Nanobody variants against an Elusimicrobiota RNA-binding protein

The surface covered by the binder, a nanobody, combined helices and strands of an RNA-binding protein from unclassified Elusimicrobiota, with exposed hydrophobic side chains lying among glutamates. All structures and binding outcomes described here were predicted, and none was measured. Residues are numbered sequentially along each chain, without antibody numbering conventions.

Target sequence: MAITPGSDVIEFLKKKLGLDEKIMVLPAVWEKVLGPLAAGAEITGIKSGQLLVDVVSSAHFQEITLRRREIINKINQHFGRERVVRDIKIRIKQTEA

Starting nanobody: QVQLVESGGGLVQAGGSLRLSCAASGRTGLIVILGWFRQAPGKEREFVAAIIRLVSDTYYADSVKGRFTISRDNAKNTVYLQMNSLKPEDTAVYYCAAIAAAKGDLTSPESYDYWGQGTQVTVSS

A model of the two together, with the target as the first chain:
């Protein structure tokens, strides 16, 4: 192997993601904030502060929608005063035919 | 808590193509990075490609840039490695791997929490 992986990879992540430890820990923060609800609600992406979430049922959709502001605030509290998430966009995952 | 299963390996002539698949199951929502590594006999396991799950950014080893493409299918929790213009030097066991913890070194095998069992790719002259 000719490449020094550690330094090159860290530099790439810093440049591409802005040393985006937030992206690396966001799934764990999501599970911590949602607790058992996370089993039916998976984050699938984040784009411009919009958290993309697939849910397994309309009940999950309703619960997250009702708690939207609370969930966003709790996620952002993990990152101090930085507002990592501005909104949550929810999609109900379709069952395979 | 995450299971990874590779498929798609086989024997192919130089210049040919193969597509490897890695199916993830279990607590896949915790996965941050999915990657491919390979190991030829008598060599250390080396980085091939990786994808950042939430933002879909990709990274490649210099030896495969322009020939290999990593991609993923959100609906199936599956990651693919499209391997084109194969060379005998690409002969190896290919492993799928995943990072679920917040670690920054995606080219180091030590950073990966979960591993598949590997799939053999043999490229004949």

Initially, binder Arg27 and Leu30 met target Glu31, while binder Val32, Ile33 and Ala102 lay against target Met24. Binder Arg53 formed a salt bridge with target Glu42, and Leu54 sat between helix and strand. Each variant was built on the incumbent, the best design so far. All mutations were in the binder.

Relative to the starting design, Leu54Val, Gly104Leu and Leu106Trp made the predicted interaction much weaker. Leu54, in CDR2, had packed against target Leu26, Pro27 and Ile43 to Gly45, with a backbone hydrogen bond to Ile46. Valine may have been too short, but no reliable complex emerged to separate its effect from the bulkier CDR3 substitutions.

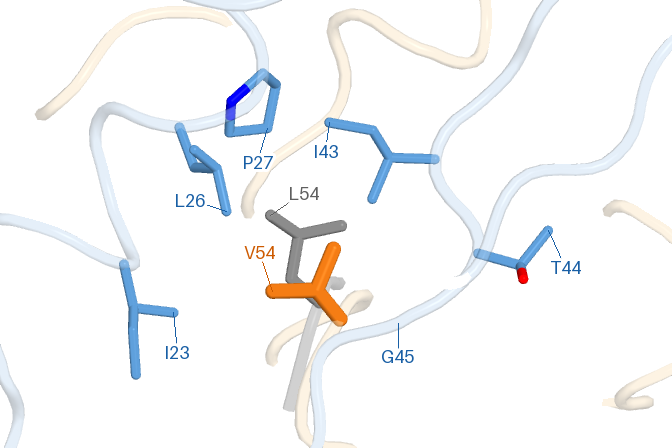
Leu54Val near target Leu26, Pro27 and Ile43, with the old side chain gray, the new one orange and target residues blue. Dashes in these pictures mark polar contacts in a single prediction; a bond that most other predictions lack is treated as absent in the text.

With Gly29Ala and Lys103Gly, the nanobody was predicted to bind much like the incumbent, which was retained. The pose shifted, Ala29 in CDR1 reached target Glu42, and binder Leu30 added packing on target Pro27. Lys103 had only grazed target Met24, so its removal probably cost little.

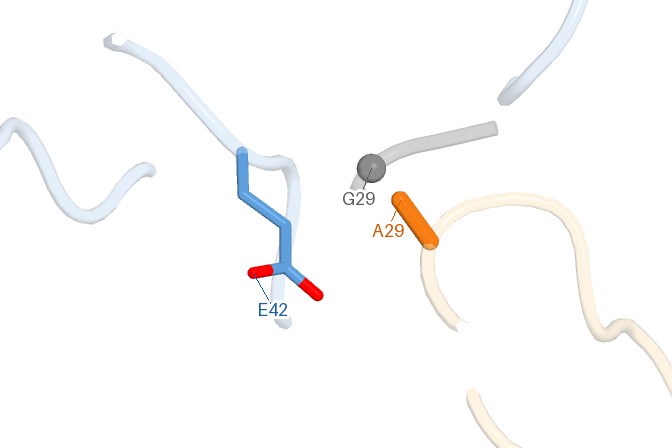
Gly29Ala beside target Glu42.

The variant carrying Val55Ile, Ala102Gly and Gly104Lys outperformed the incumbent in prediction and replaced it. In a shifted pose, Gly102 exchanged alanine's packing on target Met24 for a backbone hydrogen bond to that residue, perhaps because glycine let CDR3 approach more closely. Ile55 remained peripheral, and Lys104 made no stable contact.

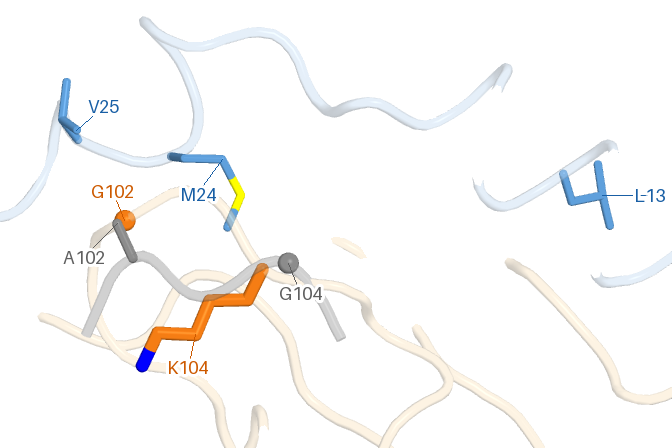
Gly104Lys and Ala102Gly with target Leu13, Met24 and Val25.

Leu34Tyr and Leu106Pro tightened the modelled grip, and both were carried forward. Tyr34 had no persistent target contact and Pro106 only brushed target Leu13, but the pose moved: binder Lys103 formed a salt bridge with target Glu21, and framework Asn74 packed on target Thr44. The benefit may have been indirect, for example through proline stiffening CDR3.

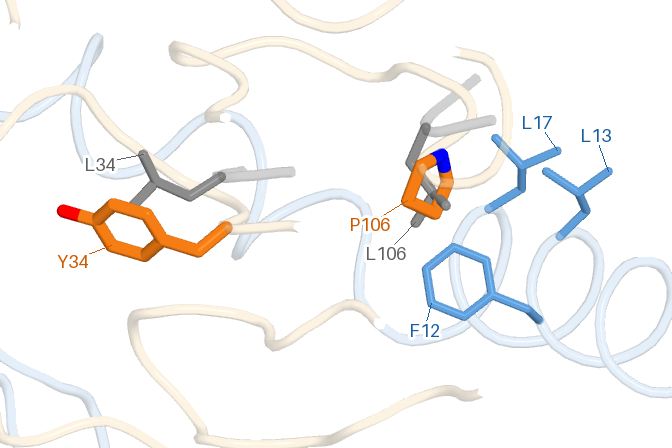
Leu106Pro and Leu34Tyr with target Phe12, Leu13 and Leu17.

The Arg27Lys, Gly29Tyr and Leu30Ala form was predicted to perform worse than the incumbent. Lysine kept the charge but not the salt bridge to target Glu31, and alanine lost leucine's packing there. New packing of Tyr29 on target Glu42 apparently did not compensate.

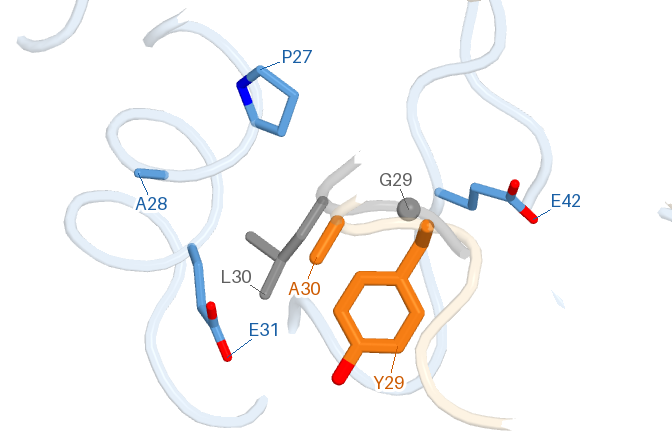
Gly29Tyr and Leu30Ala with target Pro27, Ala28, Glu31 and Glu42.

Ile52Leu, Leu54Phe and Thr107Val greatly weakened the predicted interaction, leaving no dependable pose. Ile52 and Thr107 had been marginal, whereas Leu54 was enclosed by target residues, now including Ile23. Together with the valine result, this suggested a site suited to leucine's shape, although neither substitution was tested alone.

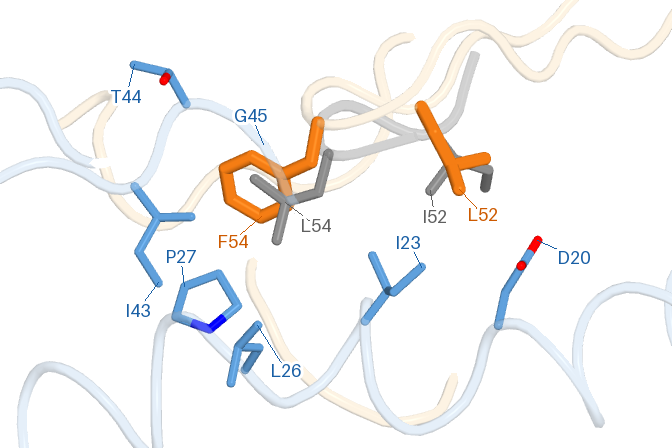
Leu54Phe and Ile52Leu with target Ile23, Leu26, Pro27 and Ile43.

Introducing Gly29Ser, Lys103Pro and Ser111Glu gave a weaker predicted binder. Pro103 still packed on target Glu21 but could not form the salt bridge. Ser29 touched target Glu42, and Glu111 stayed off the interface. The contacts did not establish which mutation was responsible.

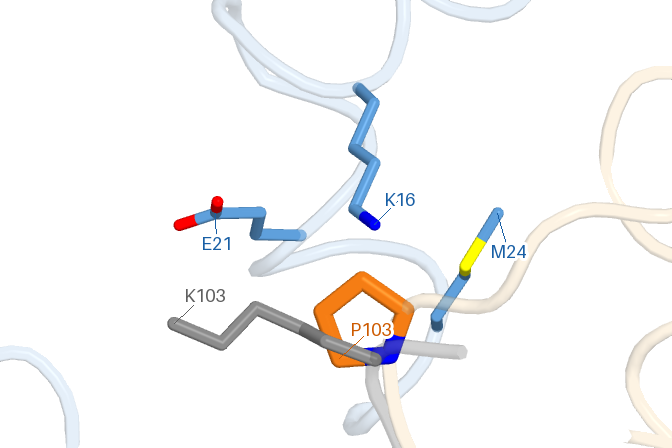
Lys103Pro near target Lys16, Glu21 and Met24.

A variant with Ile33Val, Lys103Ile and Ser108Arg was computed to outperform the incumbent by a wide margin and succeeded it. Ile103 also gave up the salt bridge, but packed on target Val25 as well as Glu21, suggesting that hydrophobic contact could serve in place of charge. Val33 eased off target Met24, and Arg108 made no lasting contact. As the pose shifted, binder Ile52 reached target Leu19, and binder Tyr59 packed on target Leu17 and hydrogen-bonded to its backbone. Binder Asp57 also lost a potentially repulsive approach to target Asp20.

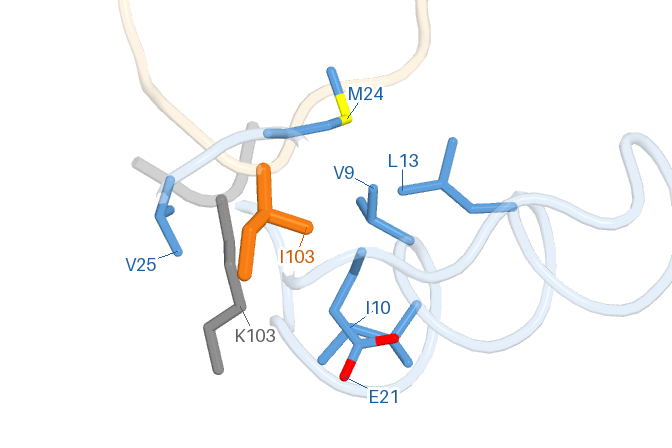
Lys103Ile with target Ile10, Leu13, Glu21, Met24 and Val25.

Leu30Asn, Val33Arg and Pro106Ile sharply loosened the modelled grip, and no credible complex was obtained. Leu30 had packed on target Pro27 and Glu31, Pro106 on Leu17, and Val33 lay near Met24. Polar or charged groups beside these largely nonpolar contacts were a plausible cause.

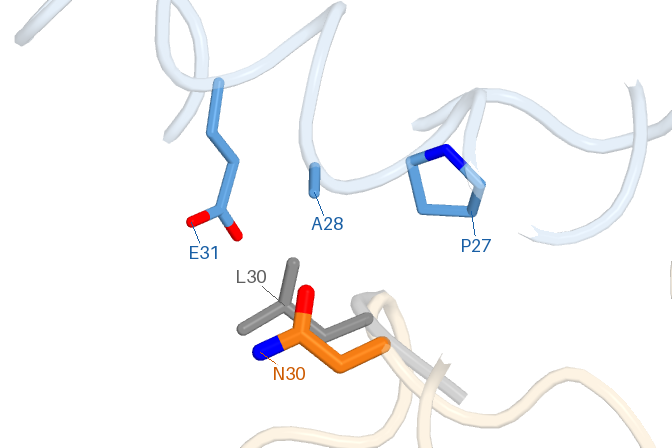
Leu30Asn with target Pro27, Ala28 and Glu31.

The Ile103Pro, Pro106Leu and Asp113Asn form performed far worse in prediction. Pro103 kept isoleucine's partners and Asn113 remained clear of the target, but Leu106 lost target Leu17. Binder Tyr59 lost its hydrogen bond and Ile52 left target Leu19, while binder Asp57 gained a salt bridge to target Lys16 but again approached Asp20. Moving the proline may have reshaped CDR3 and disturbed its neighbours.

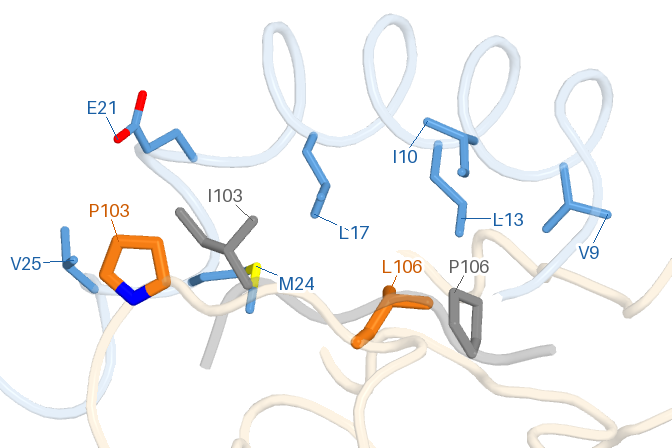
Ile103Pro and Pro106Leu with target Leu13, Leu17, Glu21 and Val25.

Arg27Pro, Ile99Gln and Asp105Asn made the expected interaction much weaker. Proline abolished the salt bridge to target Glu31, and Asn105 lost aspartate's packing on target Phe12, only skimming Leu13 and Leu17. Gln99 added just a glancing contact with target Met24. Either loss could have contributed.

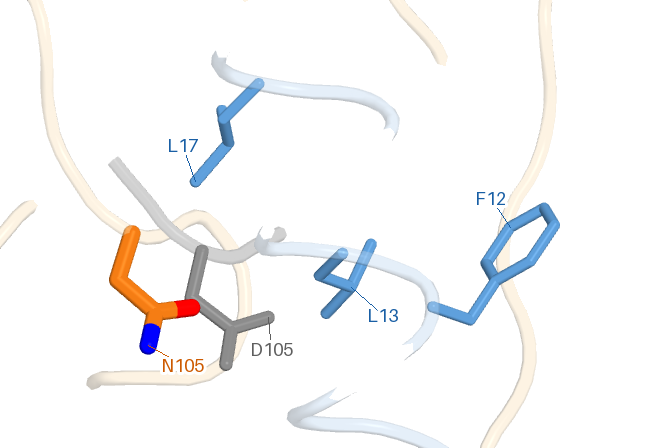
Asp105Asn with target Phe12, Leu13 and Leu17.

With Tyr59Met and Ala101Trp, the nanobody became a far weaker predicted binder. Methionine kept neither of tyrosine's interactions with target Leu17. Trp101 hardly touched the target, yet binder Gly102 lost its hydrogen bond, and Leu30 and Asp105 left target Pro27 and Phe12, respectively. The large ring may have displaced the loops.

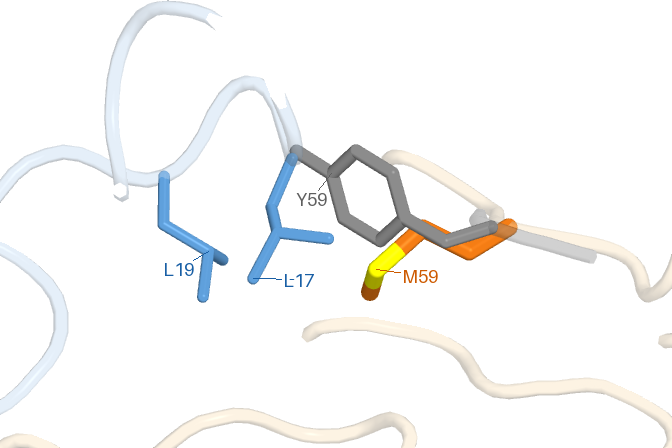
Tyr59Met with target Leu17 and Leu19.

The Ile31Asp, Tyr59Ser and Asp105Arg variant fell far below the incumbent in prediction. Ser59, probably too short despite its hydroxyl, lost target Leu17, and Arg105 lost target Phe12. Asp31 made no stable contact. Binder Ile52 and Pro106 also lost their packing, and Asp57 again neared target Asp20.

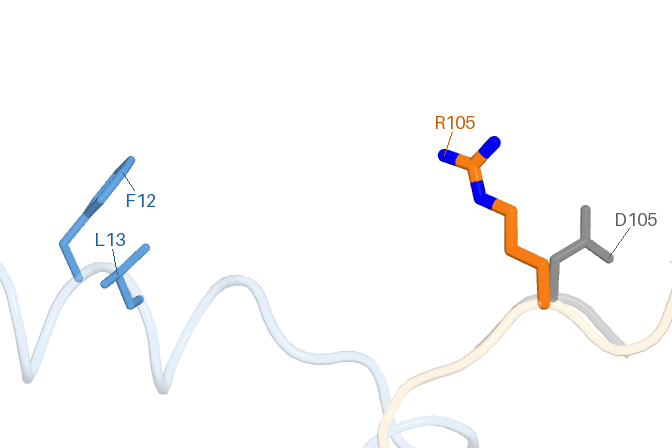
Asp105Arg with target Phe12 and Leu13.

Arg27Val, Gly29Tyr and Tyr59Trp greatly loosened the computed grip. Trp59 preserved both interactions with target Leu17 and added Leu19, while Tyr29 hydrogen-bonded to target Glu31 and packed on Ala38, Ala39 and Glu42. However, the Arg27 salt bridge was gone, and binder Leu30 left target Pro27. Those losses may have outweighed the added contacts.

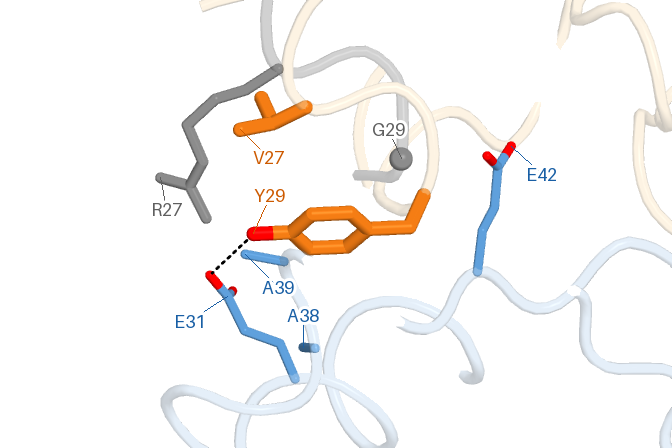
Gly29Tyr and Arg27Val with target Glu31, Ala38, Ala39 and Glu42.

The Ala101Phe and Lys104Met form was predicted to perform worse than the incumbent. Met104 kept lysine's faint contacts, and Phe101 found no steady partner. As with Trp101, binder Gly102 lost its bond to target Met24 and Leu30 left target Pro27, suggesting little room for an aromatic ring here.

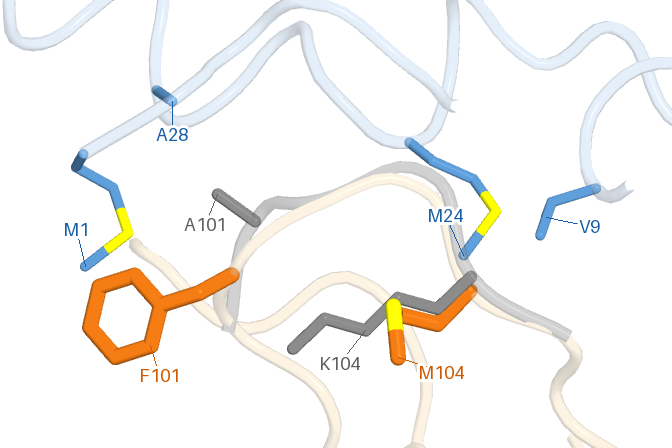
Lys104Met and Ala101Phe with target Val9, Met24 and Ala28.

Leu30Ile, Val33Ile and Tyr59Pro made the predicted interaction much weaker. Ile30 exchanged target Pro27 and Glu31 for Ala28, and Pro59 packed on target Leu17 without the hydrogen bond. Ile33 regained packing on target Met24, but binder Ile103 left Val25 and Asp105 left Phe12. Side-chain shape, beyond hydrophobicity alone, appeared to matter.

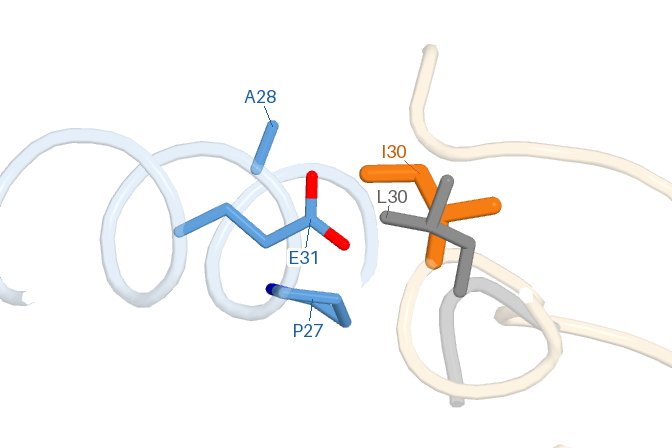
Leu30Ile with target Pro27, Ala28 and Glu31.

The best design overall carried Ile33Val, Leu34Tyr, Val55Ile, Ala102Gly, Lys103Ile, Gly104Lys, Leu106Pro and Ser108Arg. It had a confidently modelled interface and was predicted to bind far better than the start.

Final nanobody: QVQLVESGGGLVQAGGSLRLSCAASGRTGLIVVYGWFRQAPGKEREFVAAIIRLISDTYYADSVKGRFTISRDNAKNTVYLQMNSLKPEDTAVYYCAAIAAGIKDPTRPESYDYWGQGTQVTVSS

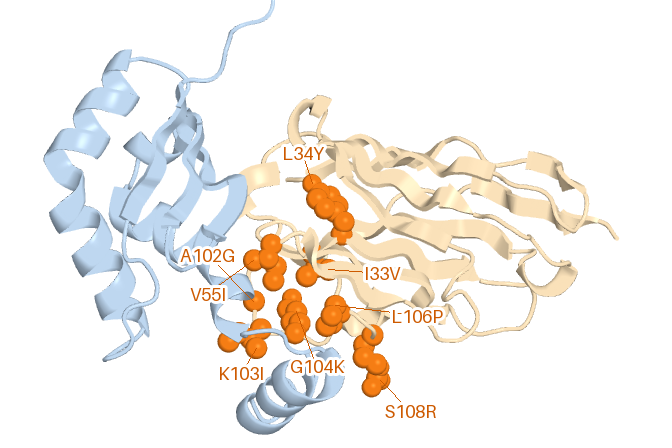
The final complex, with the target pale blue, the binder pale orange and side chains differing from the start as orange spheres.

Because mutations came in groups, individual preferences remained inferences. The predictions favored binder arginines at 27 and 53 facing target Glu31 and Glu42, leucine at 54 between helix and strand, and Leu30 and Val32 against target Pro27. Hydrophobic Ile52 and Ile55 covered target Leu19 and Ile23, and Tyr59 supplied both packing and a hydrogen bond at target Leu17. In CDR3, they favored a small residue at 101, Gly102 bonded to the backbone of target Met24, Ile103 against Glu21 and Val25, Asp105 against Phe12, and Pro106 against Leu17. They disfavored replacing binder Arg27, Leu30, Leu54 or Tyr59, even conservatively, and placing aromatic rings at 101 or proline at 103.